# Minibinder replacements against a DUF4249 family protein from Ekhidna

Target, the Ekhidna DUF4249 family protein: MNRKLLYLGLIMATLTSCFDKDIFPDTPSIAFEDIKFIDTQSTDSLKLTFTFEDGNGDVGLDDGPDLLVPYQIYDLIIDSEDSVITISTDPSRISPPLFKAPVFIGENNGEVEYIFFPGDKVLFSDEDNRPPYSCDSYEIIESDTFYIARNEFYYNFHIEFQRKLGEDSYEPINFRQIFNNPDCSLGNFNGRIPYYDPEGKSGTITYSMLSQAFRLAFLDDVIRVKFYIYDRARNKSNEVVSPDFVLADITQSQ

Starting binder and initial template: GETFVLKYDLETGDYELFDLDEDTGELEYVPDELDDEEFQFFATQFSFKIGNKIVILTNFIIFLKGNLFKVRVRKDKDEDDDDNIAIIKLKVN

A model of the two together, with the target as the first chain:
């Protein structure tokens, strides 16, 4: 065997490895740093600290432009005649197939305006399969309960609290049941990390959640949090799971 | 309707609620006159550092006398700036 042919084979193998990197776009990377519970006279605060590395993508959403597609909060469900559908719409008036149509939300210093664009619709279902009321499938606007599809990219920070049931068993905590309030925003701790830099960066983020629900939800149980982020290109980070903790062990008094 | 002012400390989470007299502009402290059915709020806050700048974004959900308010407050400050008070004006029906 000629030594030149052997060296050529080795070079080709290394080039093949380099090409594998070109098919994996950069994604943000995050790591757990700390979690603390601050017991104040006025309210309780759960503070989660994590680090991030944002390779080629930006992390952060702008409150104005980033309320539009593809970051709209939800889509309305409409029929083939572009009619909106509510939980009480008579099934005989619905003309399948059903579509998702984005709702654009304008905001001007606390005033929210909804703009409906059925021309950007996407197939949702071939039949009327409306589920029972839930915050996952409906939005109450004024006096109507609209059938909707929530957009996972509205929030670029996603968090789930879990209670330990056994040695290797955990269950999600449903904070919505604790609030006993019809507003679907309550008990949702997902968030929108604000726009801060158009260039790739690394840093430390503290996410503070002010709620009296944590004492009620956690009690003396062993808890963990699971979270991830999206960059502006909607690339998902690694999922991070915190260490197990008990509320009392992470509590700091003022 | 009535107008209220919520003063919120973005660093500590402490707050004060006031009734605004719209005729005089004076604030009257409202400590414990409202029960939980009349006043509740929930907030989430991102705080992060870019160089010597700190960006704080706070999202409030405020229930006050049968009205629901969703308010976003962004504060960009230098690291040494100690002004951390947000003032939120709430008009109820």
């Amino acid at each position: 065997m000629n030594r030149k042919l052997l060296y050529l084979g080795l070079i080709m193998a290394t080039l093949t490895s380099c090409f594998d990197k070109d098919i994996f776009p950069d994604t943000p990377s995050i790591a757990f740093e700390d979690i603390k519970f601050i017991d104040t006279q006025s309210t309780d605060s759960l503070k989660l600290t994590f680090t991030f590395e944002d390779g080629n993508g930006d992390v952060g959403l702008d409150d104005g432009p980033d309320l539009l597609v593809p970051y709209q909060i939800y889509d309305l469900i409409i029929d083939s005649e572009d009619s909106v559908i509510t939980i009480s719409t008579d099934p005989s008036r619905i003309s399948p197939p059903l579509f998702k149509a984005p709702v654009f939300i304008g905001e001007n210093n606390g005033e929210v305006e909804y703009i409906f664009f059925p021309g950007d619709k996407v197939l949702f279902s071939d039949e009327d399969n409306r589920p029972p009321y839930s915050c996952d499938s409906y939005e109450i606007i004024e006096s109507d309960t609209f059938y909707i599809a929530r957009n996972e990219f509205y929030y670029n920070f996603h968090i789930e609290f879990q209670r330990k049931l056994g040695e290797d068993s955990y269950e999600p905590i449903n904070f919505r049941q604790i609030f006993n309030n019809p507003d679907c925003s309550l008990g949702n701790f997902n968030g929108r990390i604000p726009y801060y830099d158009p260039e790739g960066k690394s840093g430390t983020i503290t996410y503070s959640m002010l709620s009296q629900a944590f004492r009620l939800a956690f009690l003396d149980d062993v808890i963990r949090v699971k979270f991830y982020i999206y960059d502006r290109a909607r690339n998902k980070s690694n999922e991070v799971v915190s260490p197990d903790f008990v509320l009392a062990d992470i509590t700091q008094s003022q | 309707g009535e107008t209220f002012v919520l003063k919120y400390d973005l660093e500590t989470g402490d707050y004060e609620l006031f009734d605004l007299d719209e005729d005089t502009g004076e604030l009257e402290y409202v400590p414990d006159e409202l029960d939980d059915e009349e006043f509740q709020f929930f907030a989430t806050q991102f705080s992060f550092k870019i160089g010597n700048k700190i960006v704080i974004l706070t999202n409030f959900i405020i229930f006050l006398k049968g009205n629901l308010f969703k308010v976003r407050v962004r504060k960009d400050k230098d690291e040494d700036d100690d002004d951390n008070i947000a003032i939120i004006k709430l008009k109820v029906n």

All structures and effects on binding are computed predictions, not measurements.

## Ala43Val

This mutant is compared with the template, and its predicted binding is worse. Binder Ala43, in strand 4, shares a backbone hydrogen bond with target Leu210 and rests against it. With valine, no reliable bound arrangement emerges. The branched side chain may crowd the strand pairing, and alanine stays.

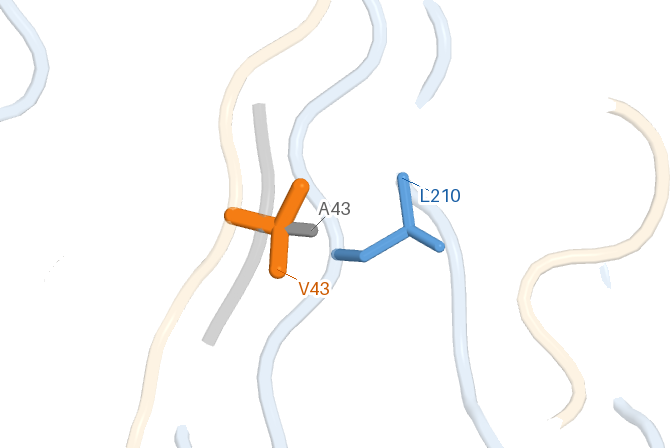
Ala43Val beside target Leu210, with the old side chain in gray, the new one in orange and the target in blue. Only one of the repeated predictions is pictured each time, with dashes for its possible hydrogen bonds; the discussion ignores those that don't recur across predictions.

## Tyr8Phe and Gly13Met

With Tyr8Phe and Gly13Met, the binder is predicted to bind far more strongly. Binder position 8, in strand 1, loses its hydroxyl but still touches target Leu210. In strand 2, methionine lies against the same leucine, which glycine only grazes. Binder Phe41 also reaches Leu210, and binder Asp14 gains a hydrogen bond to target Thr40. Better nonpolar cover of Leu210 plausibly explains the gain, though neither replacement is tested alone. Both enter the template.

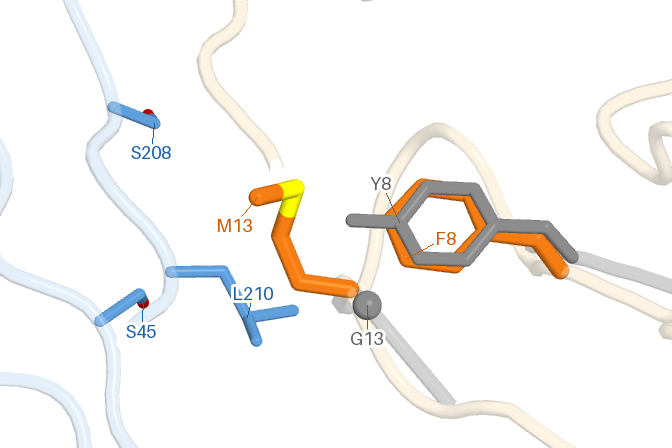
Gly13Met and Tyr8Phe with target Ser45, Ser208 and Leu210.

## Arg72Tyr

Checked computationally, Arg72Tyr looks like a downgrade. Binder Arg72, in strand 6, forms a salt bridge with target Asp63 despite the like charge of target Arg192 nearby. Neutral tyrosine gives up that bridge and merely brushes target Tyr154, which probably accounts for the loss. The template keeps arginine.

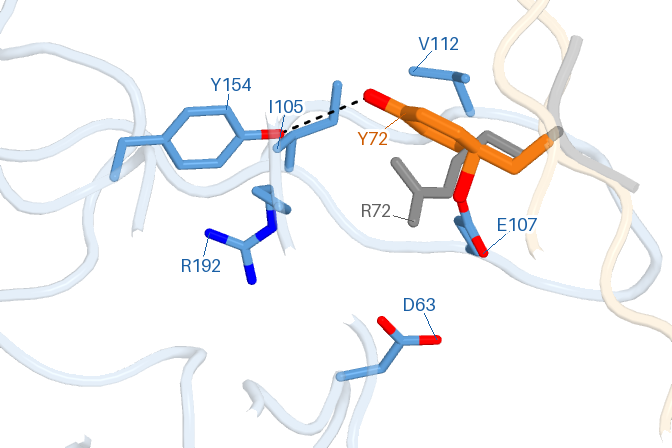
Arg72Tyr among target residues including Asp63, Tyr154 and Arg192.

## Phe42Asn and Leu68Phe

Against the template, this double mutant loses heavily on predicted affinity. Binder Phe42, in strand 4, normally nestles against target Phe179, Leu186 and Ser211, while binder Leu68, in strand 6, touches target Asp183. The mutant cannot be placed confidently on the target. A polar amide likely suits the greasy patch poorly, although the added bulk at 68 may contribute. Neither is kept.

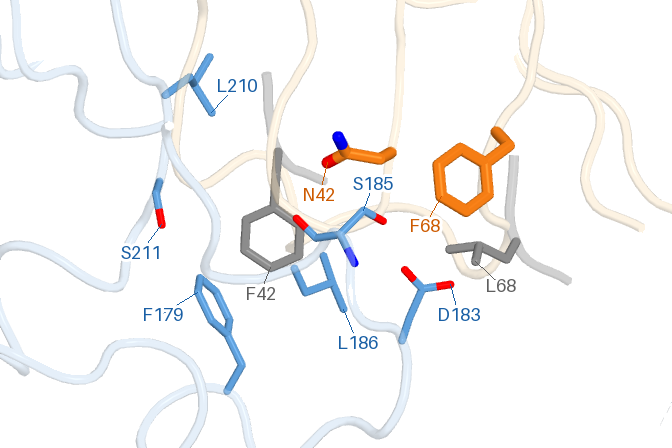
Phe42Asn and Leu68Phe laid onto the template's pose, near target Phe179, Asp183, Leu186 and Ser211.

## Asp14Ser and Phe46Leu

Should Asp14Ser and Phe46Leu be made, recognition of the target is expected to deteriorate sharply. In the template, binder Asp14 hydrogen-bonds to target Thr40. Binder Phe46, in strand 4, fills a pocket formed by target Phe157, Gly191 through Pro194, Ile205 and Tyr207. The mutant yields no dependable complex. Leucine may underfill the pocket, but its effect cannot be separated from the serine's. Both are dropped.

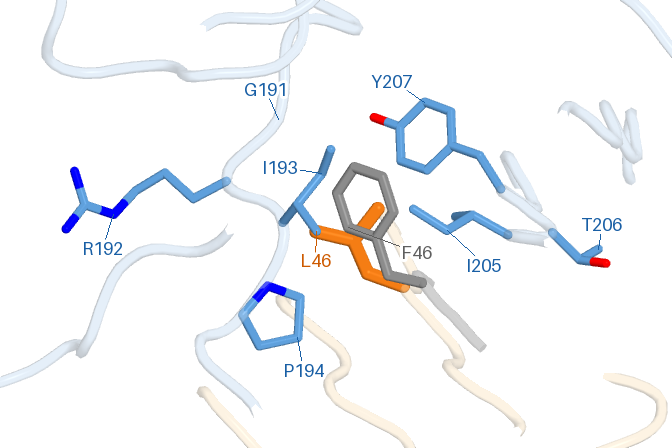
Phe46Leu with target Gly191 through Pro194 and Ile205 through Tyr207.

## Phe41Tyr

Weighed against the template, the Phe41Tyr mutant has far worse modelled binding. Binder Phe41 leans on target Leu210, whereas tyrosine meets target Thr43 instead. Binder Phe8, Asp14 and Tyr15 also lose their contacts with target Leu210, Thr40 and Thr43, respectively. The added hydroxyl seems to unsettle the whole cluster around the leucine, and the template is unchanged.

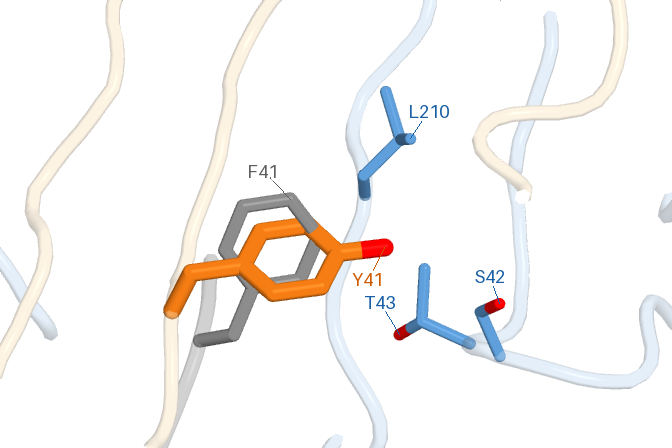
Phe41Tyr with target Ser42, Thr43 and Leu210.

## Phe42Ser and Gln45Leu

If the binder takes Phe42Ser and Gln45Leu, it is predicted to bind much less strongly. Binder Ser42 still touches target Ser211 but no longer reaches Phe179 or Leu186. Binder Leu45 retains the backbone hydrogen bond to target Ser208 and adds packing there. The binder shifts, bringing its Met13 to target Ser45 and breaking its Asp14 bond to target Thr40. Loss of the aromatic ring is the likelier cause, and neither replacement is retained.

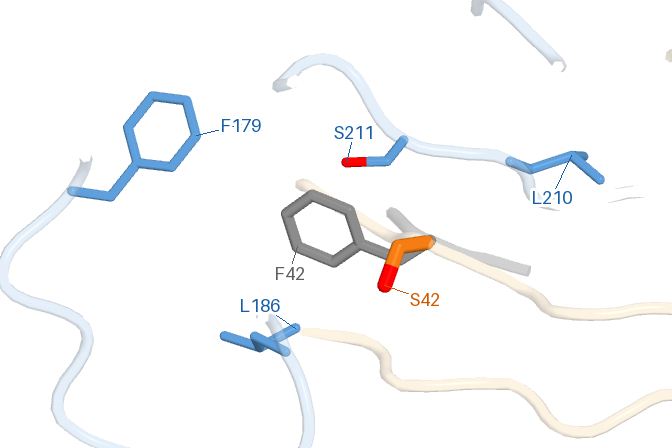
Phe42Ser with target Phe179, Leu186, Leu210 and Ser211.

## Ala43Val and Lys49Gln

In the model, Ala43Val with Lys49Gln looks like a step down. Binder Val43 preserves the backbone bond to target Leu210 and adds side-chain contact. Further along strand 4, Gln49 makes a backbone bond to target Thr204, which lysine hardly reaches. Binder Phe42, Phe48 and Val55 gain packing too, so the contacts do not explain the loss. Valine's earlier result alone makes it the suspect, and both are set aside.

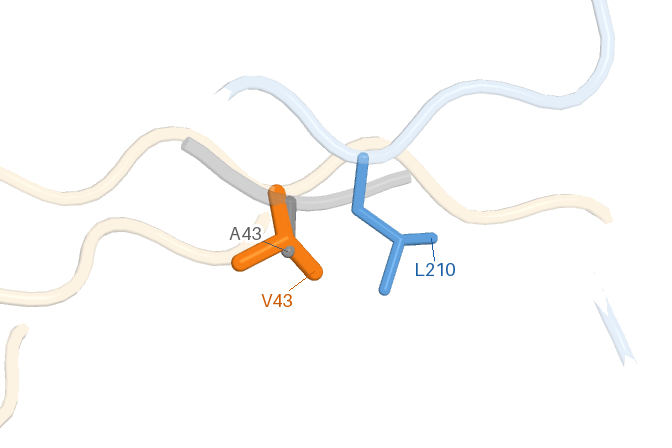
Ala43Val next to target Leu210.

## Phe42Ser

Against the template, Phe42Ser alone loses on computed affinity. The binder gives up its packing against target Phe179, Leu186 and Ser211, leaving serine in glancing contact with target Leu210. This isolates position 42 and suggests that these target loops need a large hydrophobic partner. Phenylalanine remains.

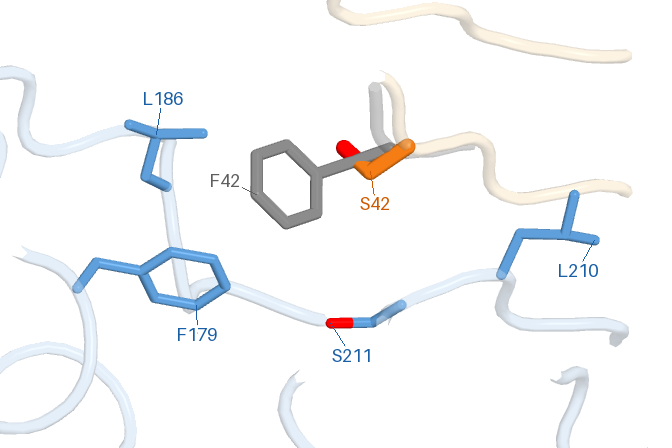
Phe42Ser near target Phe179, Leu186, Leu210 and Ser211.

## Phe46Ser and Phe48Ala

With Phe46Ser and Phe48Ala made, predicted recognition deteriorates greatly. Binder Ser46 hydrogen-bonds to the backbone of target Arg192 and touches Ile193 and Tyr207, but vacates the rest of the pocket. Binder Ala48 loses the ring's contacts with target Pro194, Tyr196 and Ile205. The binder moves, and its Phe42 and Thr44 meet target Phe189. These gains apparently cannot repay so much lost nonpolar burial, and the pair is discarded.

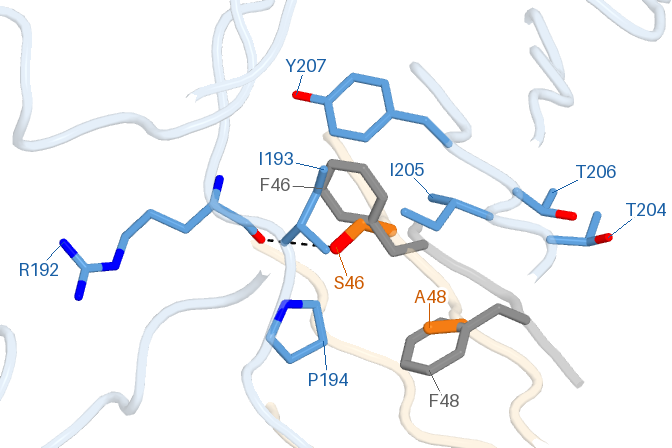
Phe46Ser and Phe48Ala with target Arg192 through Pro194 and Thr204 through Tyr207.

## Tyr15Gln and Leu57Lys

By computation, Tyr15Gln with Leu57Lys looks like a downgrade. Binder Tyr15, in strand 2, lies against target Ser42 and Thr43, whereas glutamine only skims that serine. In strand 5, binder Lys57 keeps leucine's contact with target Pro194 and forms a salt bridge with Asp63, but approaches positive Arg192. Binder Asp14 also loses its bond to target Thr40. Lost loop contacts, repulsion or both may outweigh the new bridge. Neither replacement is kept.

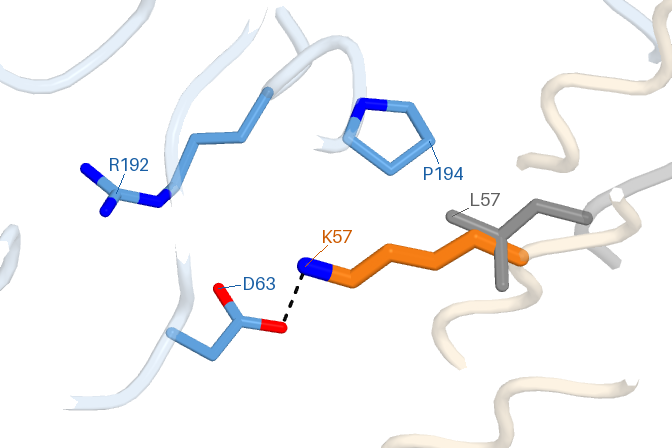
Leu57Lys with target Asp63, Arg192 and Pro194.

## Phe41Leu

Set beside the template, the Phe41Leu mutant has better predicted binding. Leucine contacts target Leu210 as phenylalanine does, while the bond from binder Asp14 to target Thr40 disappears, so the contacts offer no clear reason. Taken with the tyrosine result, this suggests that a compact, nonpolar side chain fits best here. Leu41 joins the template.

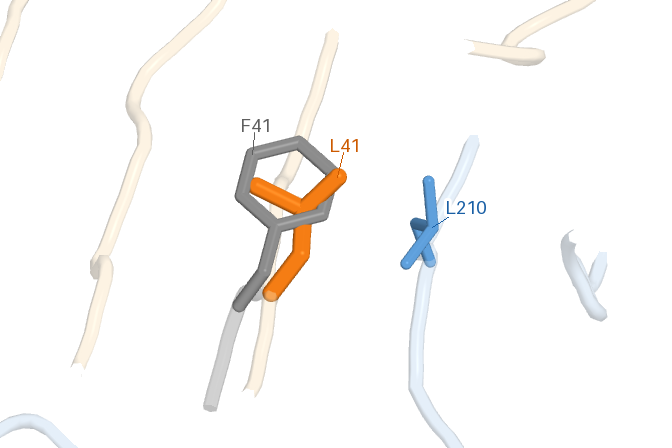
Phe41Leu beside target Leu210.

## Phe42Ser on the Leu41 template

If this template receives Phe42Ser, it is expected to bind far less strongly. Packing against target Phe179 and Leu186 again vanishes, and serine only grazes target Leu210 and Ser211. Binder Met13 also loses a backbone hydrogen bond to target Thr43. Leu41 evidently cannot stand in for the neighbouring ring, so Phe42 stays.

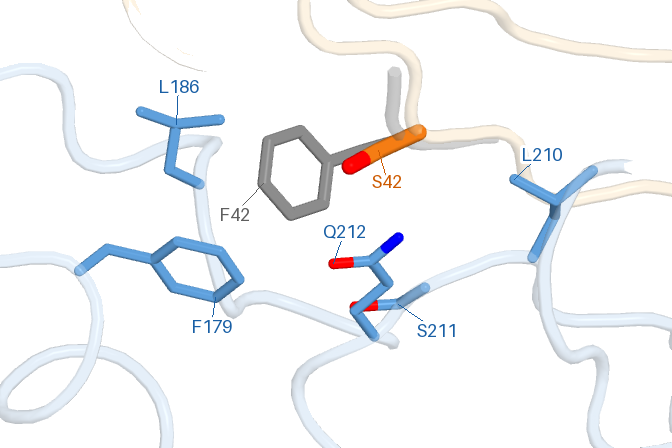
Phe42Ser with target Phe179, Leu186 and Leu210 through Gln212.

## Arg74Leu

Checked in the model, Arg74Leu looks like a setback. Binder Arg74, in strand 6, donates a hydrogen bond to the backbone of target Tyr195. The shorter, nonpolar leucine finds no lasting partner. Binder Phe42 gains contact with target Phe189, and binder Arg72 is no longer close to target Arg192, but these changes seem not to compensate. Arginine is retained.

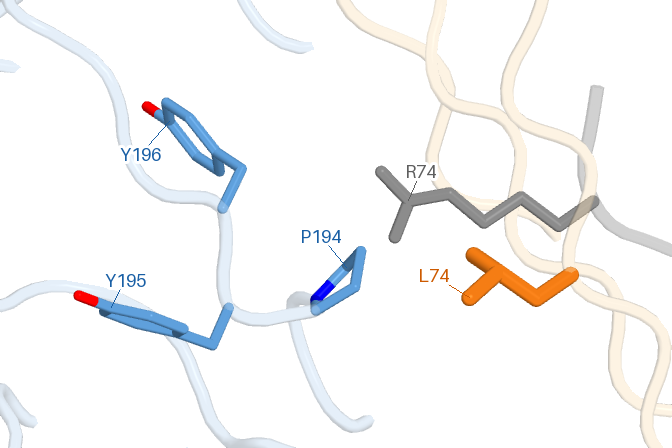
Arg74Leu with target Pro194, Tyr195 and Tyr196.

## Phe48Val and Leu57Glu

Against the template, this mutant wins on predicted affinity. Binder Val48 holds on to target Pro194 and Ile205 but releases Tyr196, and binder Ile50 gains contact with target Phe52. Binder Glu57 still rests on Pro194, although it brings a negative charge near target Asp63. Valine's preference for strands and the repacking nearby may help, but neither replacement can be credited alone. Both enter the template.

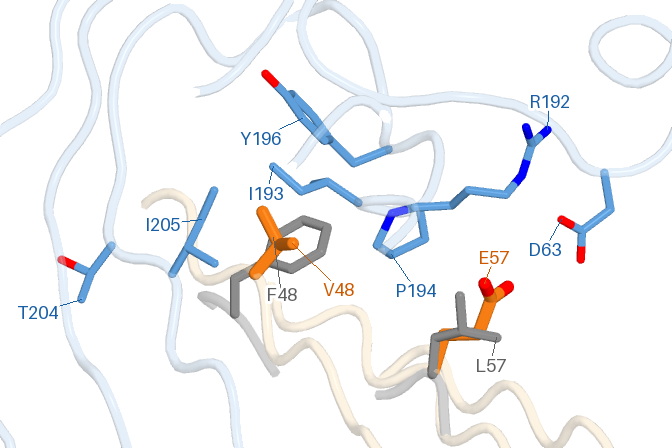
Phe48Val and Leu57Glu among target residues including Asp63, Arg192, Pro194, Tyr196 and Ile205.

## Thr12His and Lys70Asn

Should Thr12His and Lys70Asn be made, recognition is predicted to continue about unaltered. Binder position 12, in a loop, makes only marginal contact around target Thr40 with either side chain. In strand 6, binder Asn70 forfeits lysine's salt bridge to target Asp183 and hydrogen bond to Ser185. Those bonds may be worth little, unless histidine offsets their loss. The template stays as it is.

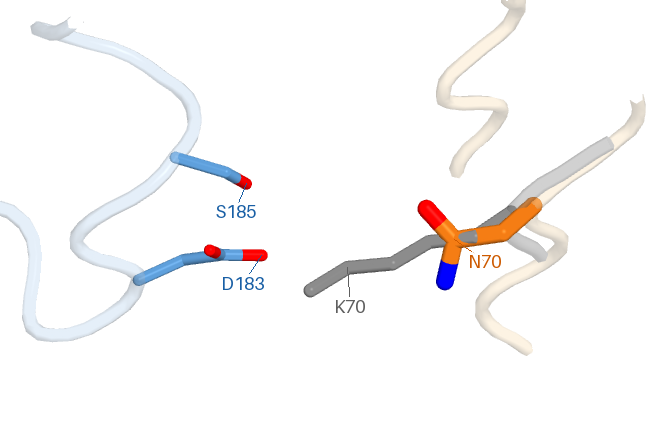
Lys70Asn with target Asp183 and Ser185.

## What the target wants from a binder

The best design overall carries Tyr8Phe, Gly13Met, Phe41Leu, Phe48Val and Leu57Glu. Its interface is modelled with confidence, and its predicted binding is far better than the starting binder's.

Its sequence is: GETFVLKFDLETMDYELFDLDEDTGELEYVPDELDDEEFQLFATQFSVKIGNKIVIETNFIIFLKGNLFKVRVRKDKDEDDDDNIAIIKLKVN

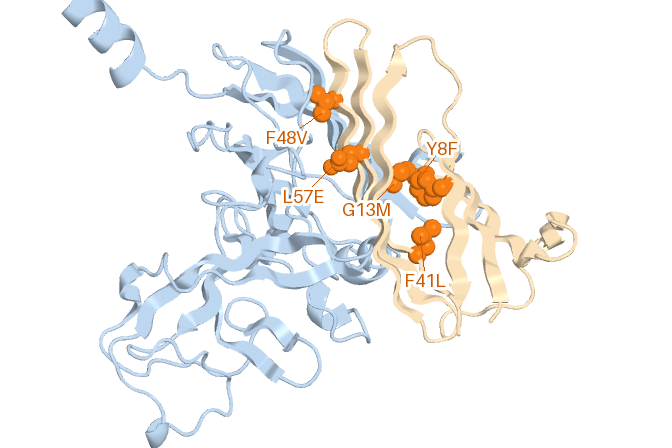
The whole final complex, with the target in pale blue, the binder in pale orange and side chains that differ from the start as orange spheres.

The predictions favor a binder whose strand 4 pairs with a target strand, the backbones of binder positions 43, 45, 47 and 49 bonding to target Leu210, Ser208, Thr206 and Thr204. Alanine is preferred to valine at 43. Large aromatic side chains appear to anchor this strand, with binder Phe42 against target Phe179 and Leu186, and binder Phe46 in the pocket beside target Ile193 and Tyr207. The evidence is firmer for Phe42, since Phe46 changes only in double mutants.

Around target Leu210, the predictions favor nonpolar cover from binder Phe8, Met13 and Leu41. Near target Pro194, valine suffices at binder position 48 when paired with Glu57. They also favor arginine at binder positions 72 and 74, reaching target Asp63 and the Tyr195 backbone, whereas binder Lys70 appears more negotiable.

The predictions argue against small polar residues at binder position 42, a smaller side chain at 46, tyrosine at 41 and giving up either arginine. Extra contacts or a new salt bridge do not by themselves ensure better predicted binding.